# Mutations in a minibinder against a Gemmatimonadota nucleotidyltransferase domain

The target is a polymerase beta nucleotidyltransferase domain-containing protein from a Gemmatimonadota bacterium, possibly represented here by one domain.

Target sequence: MILDKDREAITRTAKTYRIKRLVLFGSSADPVREGRDIDLGVEGLPANDFYRFYGDLLFCVSKPVDLVDLSQDSKFTRLIRQEGVPLYDAAQNAG

Starting binder: MTLKEIKEWAKAVARIVKSALRKVEEDLAKAKDKETMSIILEFKERVYLYDEIKTKEIKELLKKQ

Predicted starting complex, target first:
Amino acid sequence: MILDKDREAITRTAKTYRIKRLVLFGSSADPVREGRDIDLGVEGLPANDFYRFYGDLLFCVSKPVDLVDLSQDSKFTRLIRQEGVPLYDAAQNAG
Amino acid sequence: MTLKEIKEWAKAVARIVKSALRKVEEDLAKAKDKETMSIILEFKERVYLYDEIKTKEIKELLKKQ
């Protein structure tokens, strides 16, 4: 799991980038244990905005961030899509 | 924070910096235009700044032990 303050910061930042979806994976997806870093997958973000978003996250959360672009097709990204815990979805937050 | 917690945080910071710089290196090798390269290099500088800031914070926490 991640801290509520970090969840709030991630969500605010994601809205400024019009991200489609964010998922937690690894230790961040554990419903009980707080991880030492934030493992986050992102979907619907152009490649150049990936770096801008990642840079912003590093400075707005309380823990180191591991950001993975889910638009890439690999064994790892498929696992995150399958087992990741939803954090943010633009469809749920669309006005 | 305990000494154990400081050490684990330091390991997490180091792991993330190393992973981010490896991604920068890989993506620069694949970049096909100057705009993409510039954005990646700007991110690289933010990673270096992050590392510097966190290293200083960790050193200060260790002094209090």

All structures and binding effects described here are predictions, not measurements.

## Trial 1: D27E

D27E, in the binder's first helix, is disfavored by the calculation. Glu27 keeps the aspartate's hydrogen bond to target Tyr51, but the binder shifts, separating its Lys23 from target Phe50 and bringing its Arg15 near the like-charged target Arg36. The longer side chain may need this displacement to keep the bond. The starting design remains the baseline.

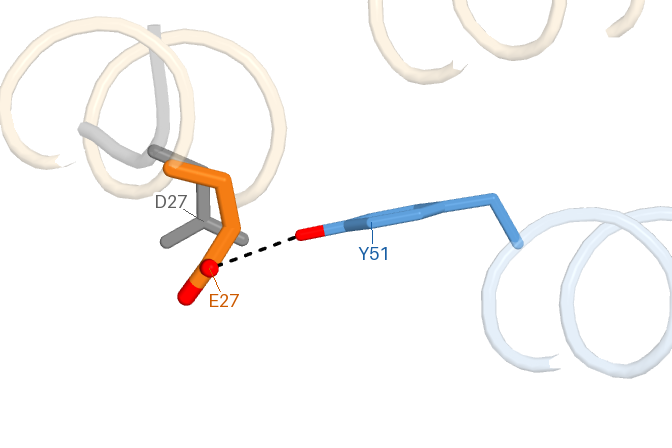
D27E beside target Tyr51, with the old binder laid onto the new pose; in close-ups, old side chains are gray, new ones orange and target residues blue. In every panel, a dashed line is a polar contact in that particular model; the text follows the consensus of the predictions, so the two can differ.

## Trial 2: R46K+Y50H

R46K+Y50H, in the second helix, is expected to give a weaker binder. Lys46 retains the salt bridge to target Asp56 but loses arginine's hydrogen bond to the Gly55 backbone. His50, like the tyrosine, touches target Leu58 and Phe59, and it adds a hydrogen bond to the Leu58 backbone. Either mutation could be responsible, and neither is kept.

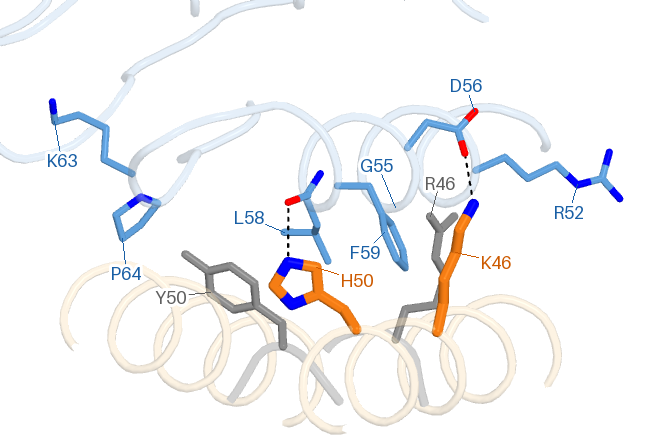
R46K+Y50H among target Gly55, Asp56, Leu58 and Phe59.

## Trial 3: A12Y+R46N

With A12Y+R46N, the model finds binding far less likely. The variant cannot be placed reliably, so its contacts are unknown. In the baseline, binder Ala12 sits against target Arg36 and Pro64, where a tyrosine may not fit. Asparagine at 46 is also uncharged and much shorter than the arginine that reaches target Asp56.

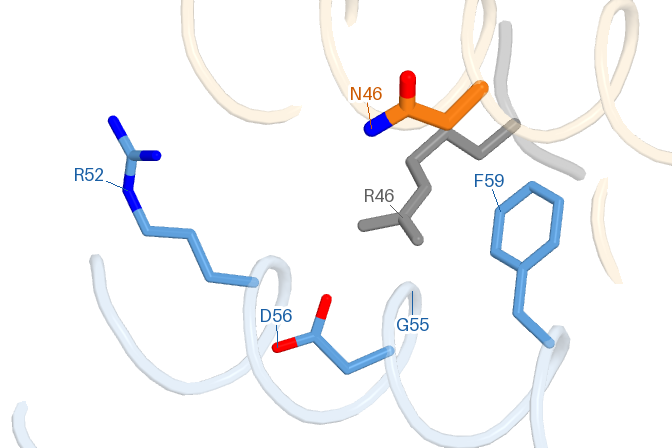
R46N near target Arg52, Gly55, Asp56 and Phe59.

## Trial 4: A20F+D27N

A20F+D27N is computed to be strongly unfavorable. Binder Ala20 only grazes target Tyr54, whereas Phe20 lies against both Tyr54 and Leu58. Asn27 preserves the hydrogen bond to target Tyr51, while binder Lys23 loses target Phe50. Crowding by the ring or removal of the charge could be responsible, but the contacts do not account for so large a decline.

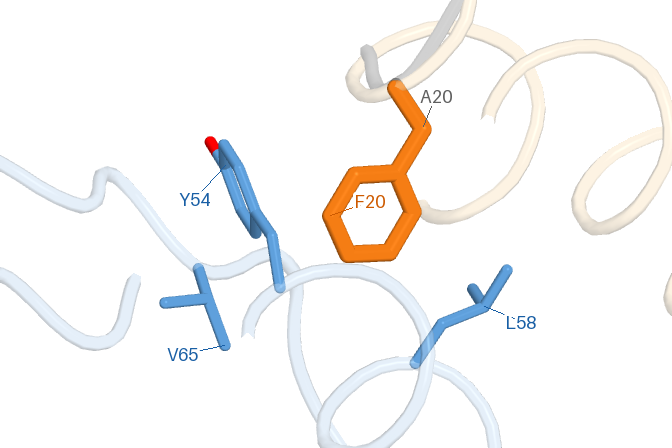
A20F with target Tyr54, Leu58 and Val65, the old binder laid onto the new pose.

## Trial 5: D27M+R46Q

The calculation strongly disfavors D27M+R46Q. Met27 touches target Tyr51 but cannot replace aspartate's hydrogen bond. Gln46 still meets target Gly55, yet loses the backbone hydrogen bond, the Asp56 salt bridge and the Phe59 contact. The binder shifts, plausibly because both helices lose polar attachments at once.

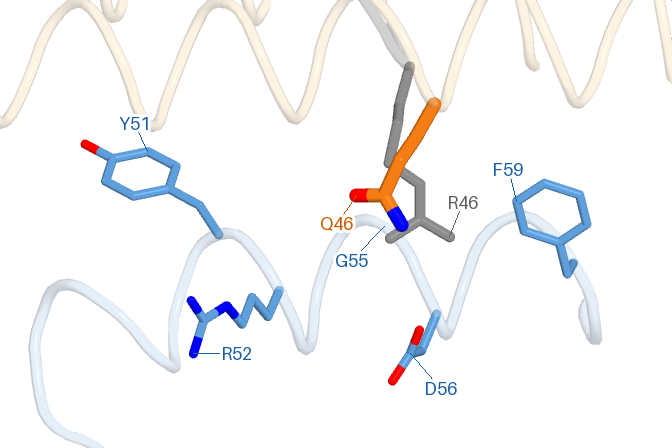
R46Q near target Gly55, Asp56 and Phe59.

## Trial 6: K23W+I39Y

A weaker binder is expected from K23W+I39Y. Binder position 23 leaves target Phe50 and Tyr51, as the tryptophan hydrogen-bonds to Tyr54 and touches Asp66. On the second helix, Tyr39 keeps isoleucine's contacts with target Asn48 and Tyr51 but trades Arg52 for Ala47. The accompanying change of pose suggests that one or both rings are too bulky for the original arrangement.

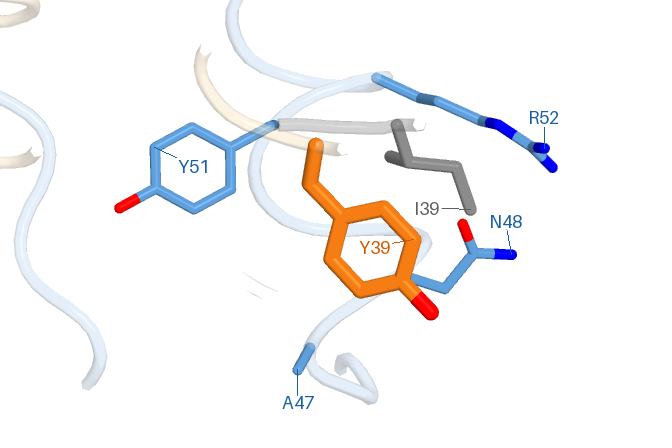
I39Y among target Ala47, Asn48, Tyr51 and Arg52.

## Trial 7: I40V+F43L

I40V+F43L is far less likely to bind, by the model, and yields no dependable placement. In the baseline, binder Ile40 rests on target Tyr51, and Phe43 covers Tyr51, Tyr54 and Gly55. Glycine leaves room on the target helix for a broad, flat ring. Shrinking both side chains probably underfills this patch, although their effects are not separated.

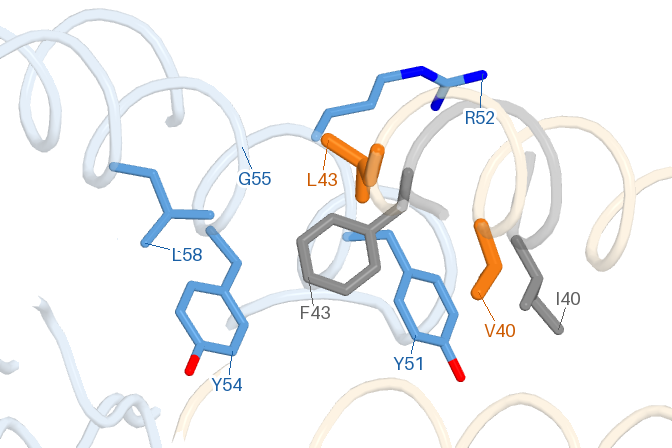
I40V+F43L near target Tyr51, Tyr54 and Gly55, with the variant laid onto the baseline pose.

## Trial 8: R46E

R46E makes essentially no difference to the calculation. Glu46 keeps the contacts with target Gly55 and Phe59, but the backbone hydrogen bond disappears and a like-charge pairing with Asp56 replaces the salt bridge. The binder shifts, and its Arg15 gains a hydrogen bond to the target Arg36 backbone. The salt bridge thus appears dispensable, at least when the pose can adjust. The baseline retains Arg46.

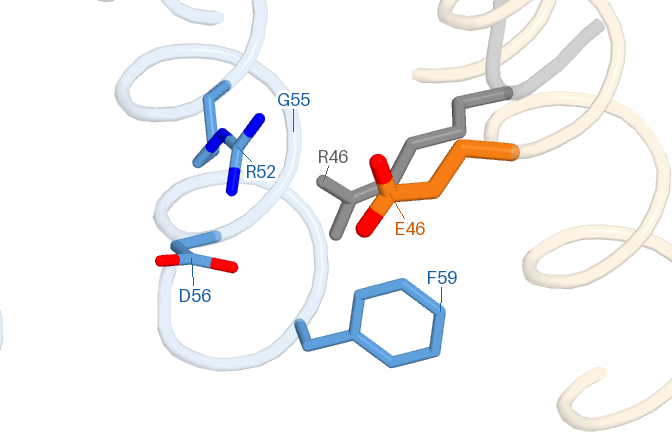
R46E beside target Gly55, Asp56 and Phe59.

## Trial 9: T36L

T36L is computed to be highly unfavorable, leaving the binder's position uncertain. Thr36, in its second helix, makes only marginal contact with target Asn48. A larger, nonpolar leucine might crowd that edge or disturb the binder itself, but such a faint contact does not explain the outcome.

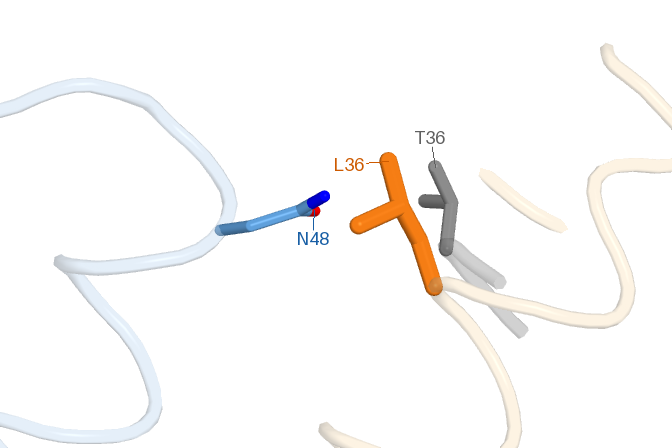
T36L near target Asn48, with the variant laid onto the baseline pose.

## Trial 10: Y50F+I53L

Y50F+I53L is expected to bind much more weakly. Binder Phe50 keeps tyrosine's contacts with target Leu58 and Phe59, and Leu53, like the isoleucine, just brushes Phe59. Elsewhere, only the contact between binder Ile16 and target Val65 is lost. These small differences leave the large penalty unexplained, and the starting design is still the baseline.

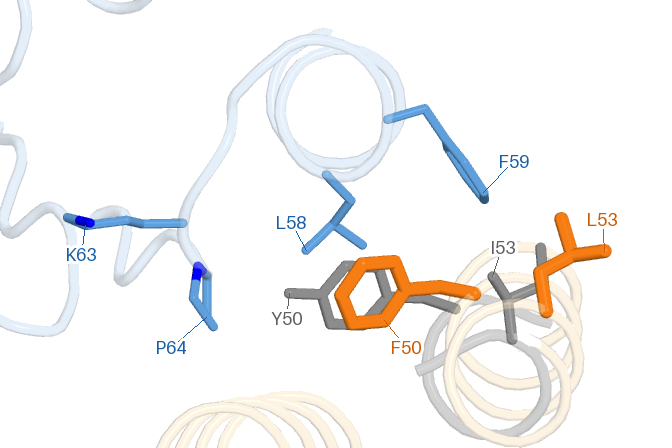
Y50F+I53L beside target Leu58, Phe59, Lys63 and Pro64.

## Trial 11: I16T

I16T is favored by the calculation. Ile16, in the binder's first helix, touches target Pro64, Val65 and Asp66, whereas Thr16 meets only Pro64. Threonine keeps the branched shape but is smaller and more polar, which may suit a site near an aspartate. The benefit is not a matter of added contacts. I16T enters the baseline.

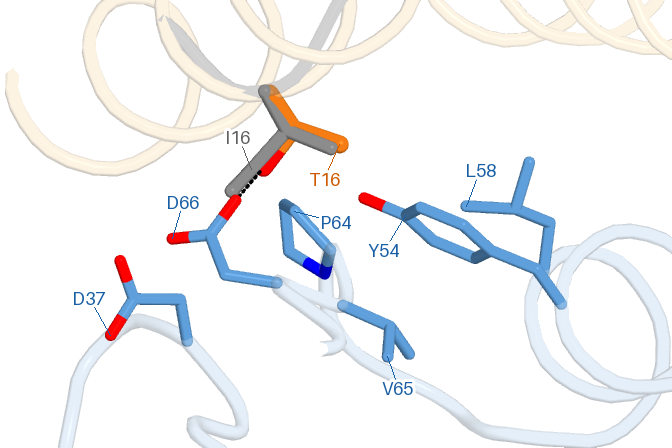
I16T near target Pro64, Val65 and Asp66.

## Trial 12: W9Y+K23M

W9Y+K23M is expected to be a stronger binder. In the current baseline, binder Trp9 only skims target Ser62 and Pro64, while Tyr9 settles against Pro64, a common pairing of aromatic ring and proline. Met23 keeps lysine's contacts with target Phe50 and Tyr51 and adds Tyr54. A flexible, uncharged side chain plausibly suits these three rings. Neither mutation can be credited alone, and both join I16T in the baseline.

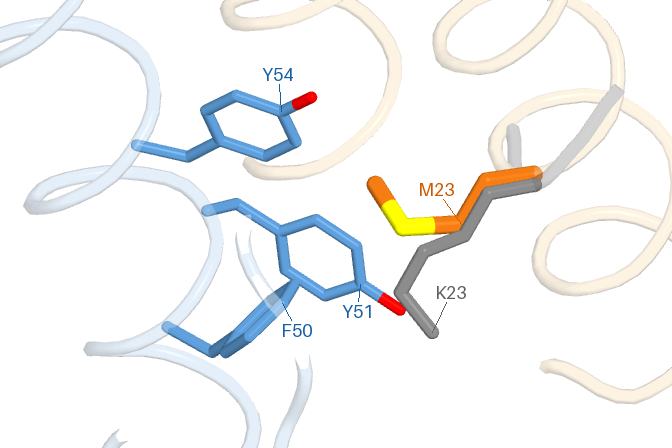
K23M among target Phe50, Tyr51 and Tyr54.

## Trial 13: D27M+I39F

By the model, D27M+I39F makes binding far less likely. Binder position 27 loses its hydrogen bond to target Tyr51. Phe39 keeps isoleucine's contacts with target Asn48 and Arg52 but leaves Tyr51, as does binder Met23. The penalty may reflect this combined withdrawal from one tyrosine, and the pair is discarded.

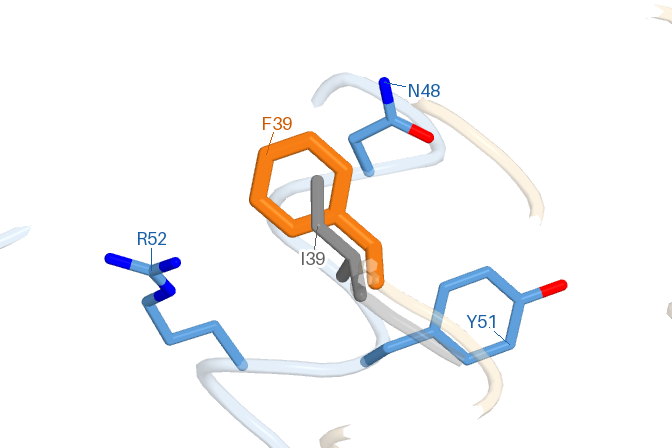
I39F with target Asn48, Tyr51 and Arg52.

## Trial 14: M23L

M23L is computed to be roughly neutral. Binder Leu23 touches target Phe50 and Tyr54 but, unlike methionine, misses Tyr51. That contact therefore seems optional, and its loss is unlikely to explain trial 13 by itself. Met23 stays in the baseline.

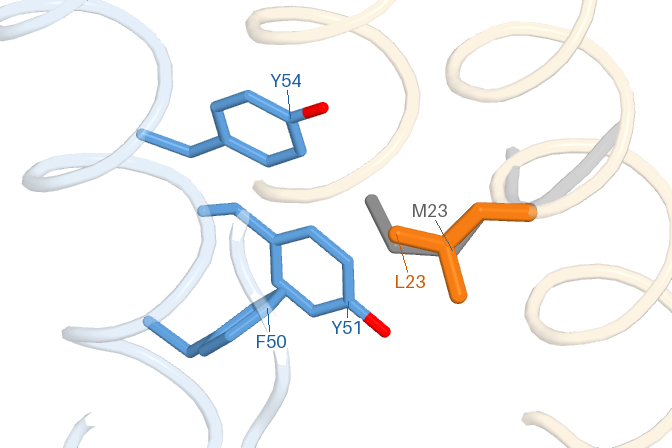
M23L among target Phe50, Tyr51 and Tyr54.

## Trial 15: D27M

On its own, D27M is disfavored by the calculation. Met27 remains against target Tyr51, and the only interaction lost is the hydrogen bond, which suggests that nonpolar contact cannot replace it. The penalty is milder than in trial 13, so I39F probably contributes there. Asp27 is retained.

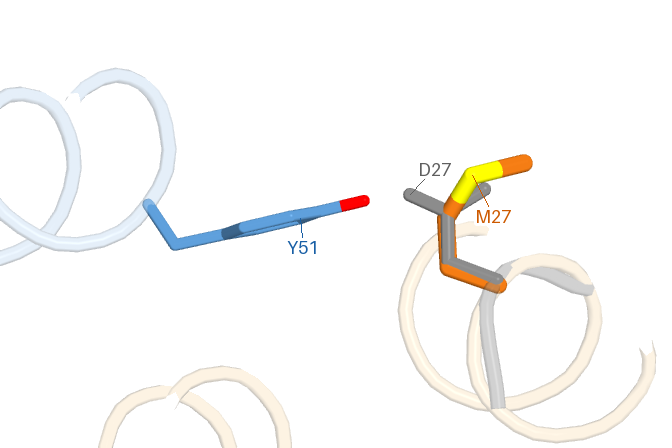
D27M beside target Tyr51.

## Trial 16: Y50H

Y50H alone is expected to weaken binding. Binder His50 keeps the contacts with target Leu58 and Phe59 and adds a hydrogen bond to the Leu58 backbone, while binder Thr16 now touches target Val65. The contacts do not explain the decline, though a smaller, more polar ring may cover this hydrophobic patch less well. Y50H is not kept.

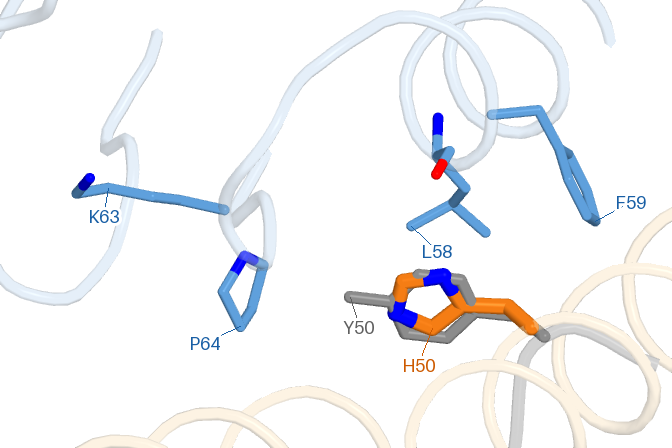
Y50H near target Leu58, Phe59, Lys63 and Pro64.

## Final design

The best design carries W9Y+I16T+K23M. It is expected to be a much stronger binder than the starting design, and its interface is predicted with confidence.

Final binder: MTLKEIKEYAKAVARTVKSALRMVEEDLAKAKDKETMSIILEFKERVYLYDEIKTKEIKELLKKQ

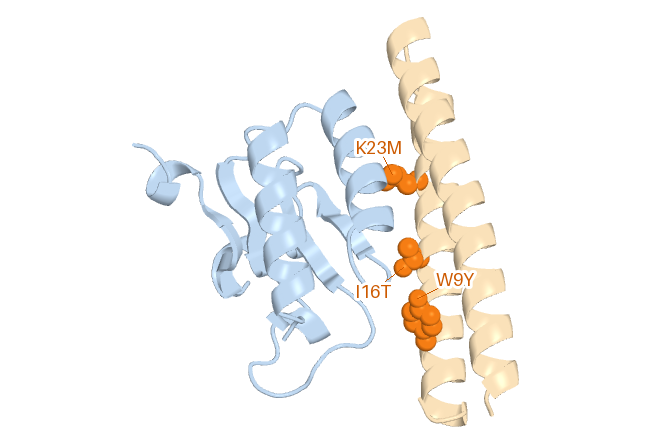
The final complex, with the target pale blue, the binder pale orange and side chains that differ from the start as orange spheres.

## What the predictions favor against this target

The predictions favor a binder that covers the target helix from Asn48 to Phe59 and the loop at Pro64. Against that proline, the binder presents Tyr9, Ala12, Val13 and Thr16, with threonine preferred over isoleucine at 16. Methionine and leucine serve about equally at binder position 23, beside target Phe50 and Tyr54.

Target Tyr51 is surrounded by binder Met23, Asp27, Ile39, Ile40 and Phe43. Position 27 favors a short hydrogen-bond acceptor, with aspartate outperforming both glutamate and methionine. The hydrophobic Ile39, Ile40 and Phe43 are best retained, although they are tested only in paired mutations.

Binder Arg46, Leu49 and Tyr50 cover target Phe59. Arginine and glutamate, which both reach Gly55 and Phe59, fare similarly at 46 despite opposite charges. At 50, tyrosine is favored over histidine, and phenylalanine fares poorly in its one paired trial.

The calculations argue against leucine at binder position 36 and against shrinking 40 and 43 together. Every variant with an aromatic ring at 12, 20, 23 or 39 is also disfavored, though each carries a second mutation. Extra contacts or hydrogen bonds do not by themselves improve predicted binding.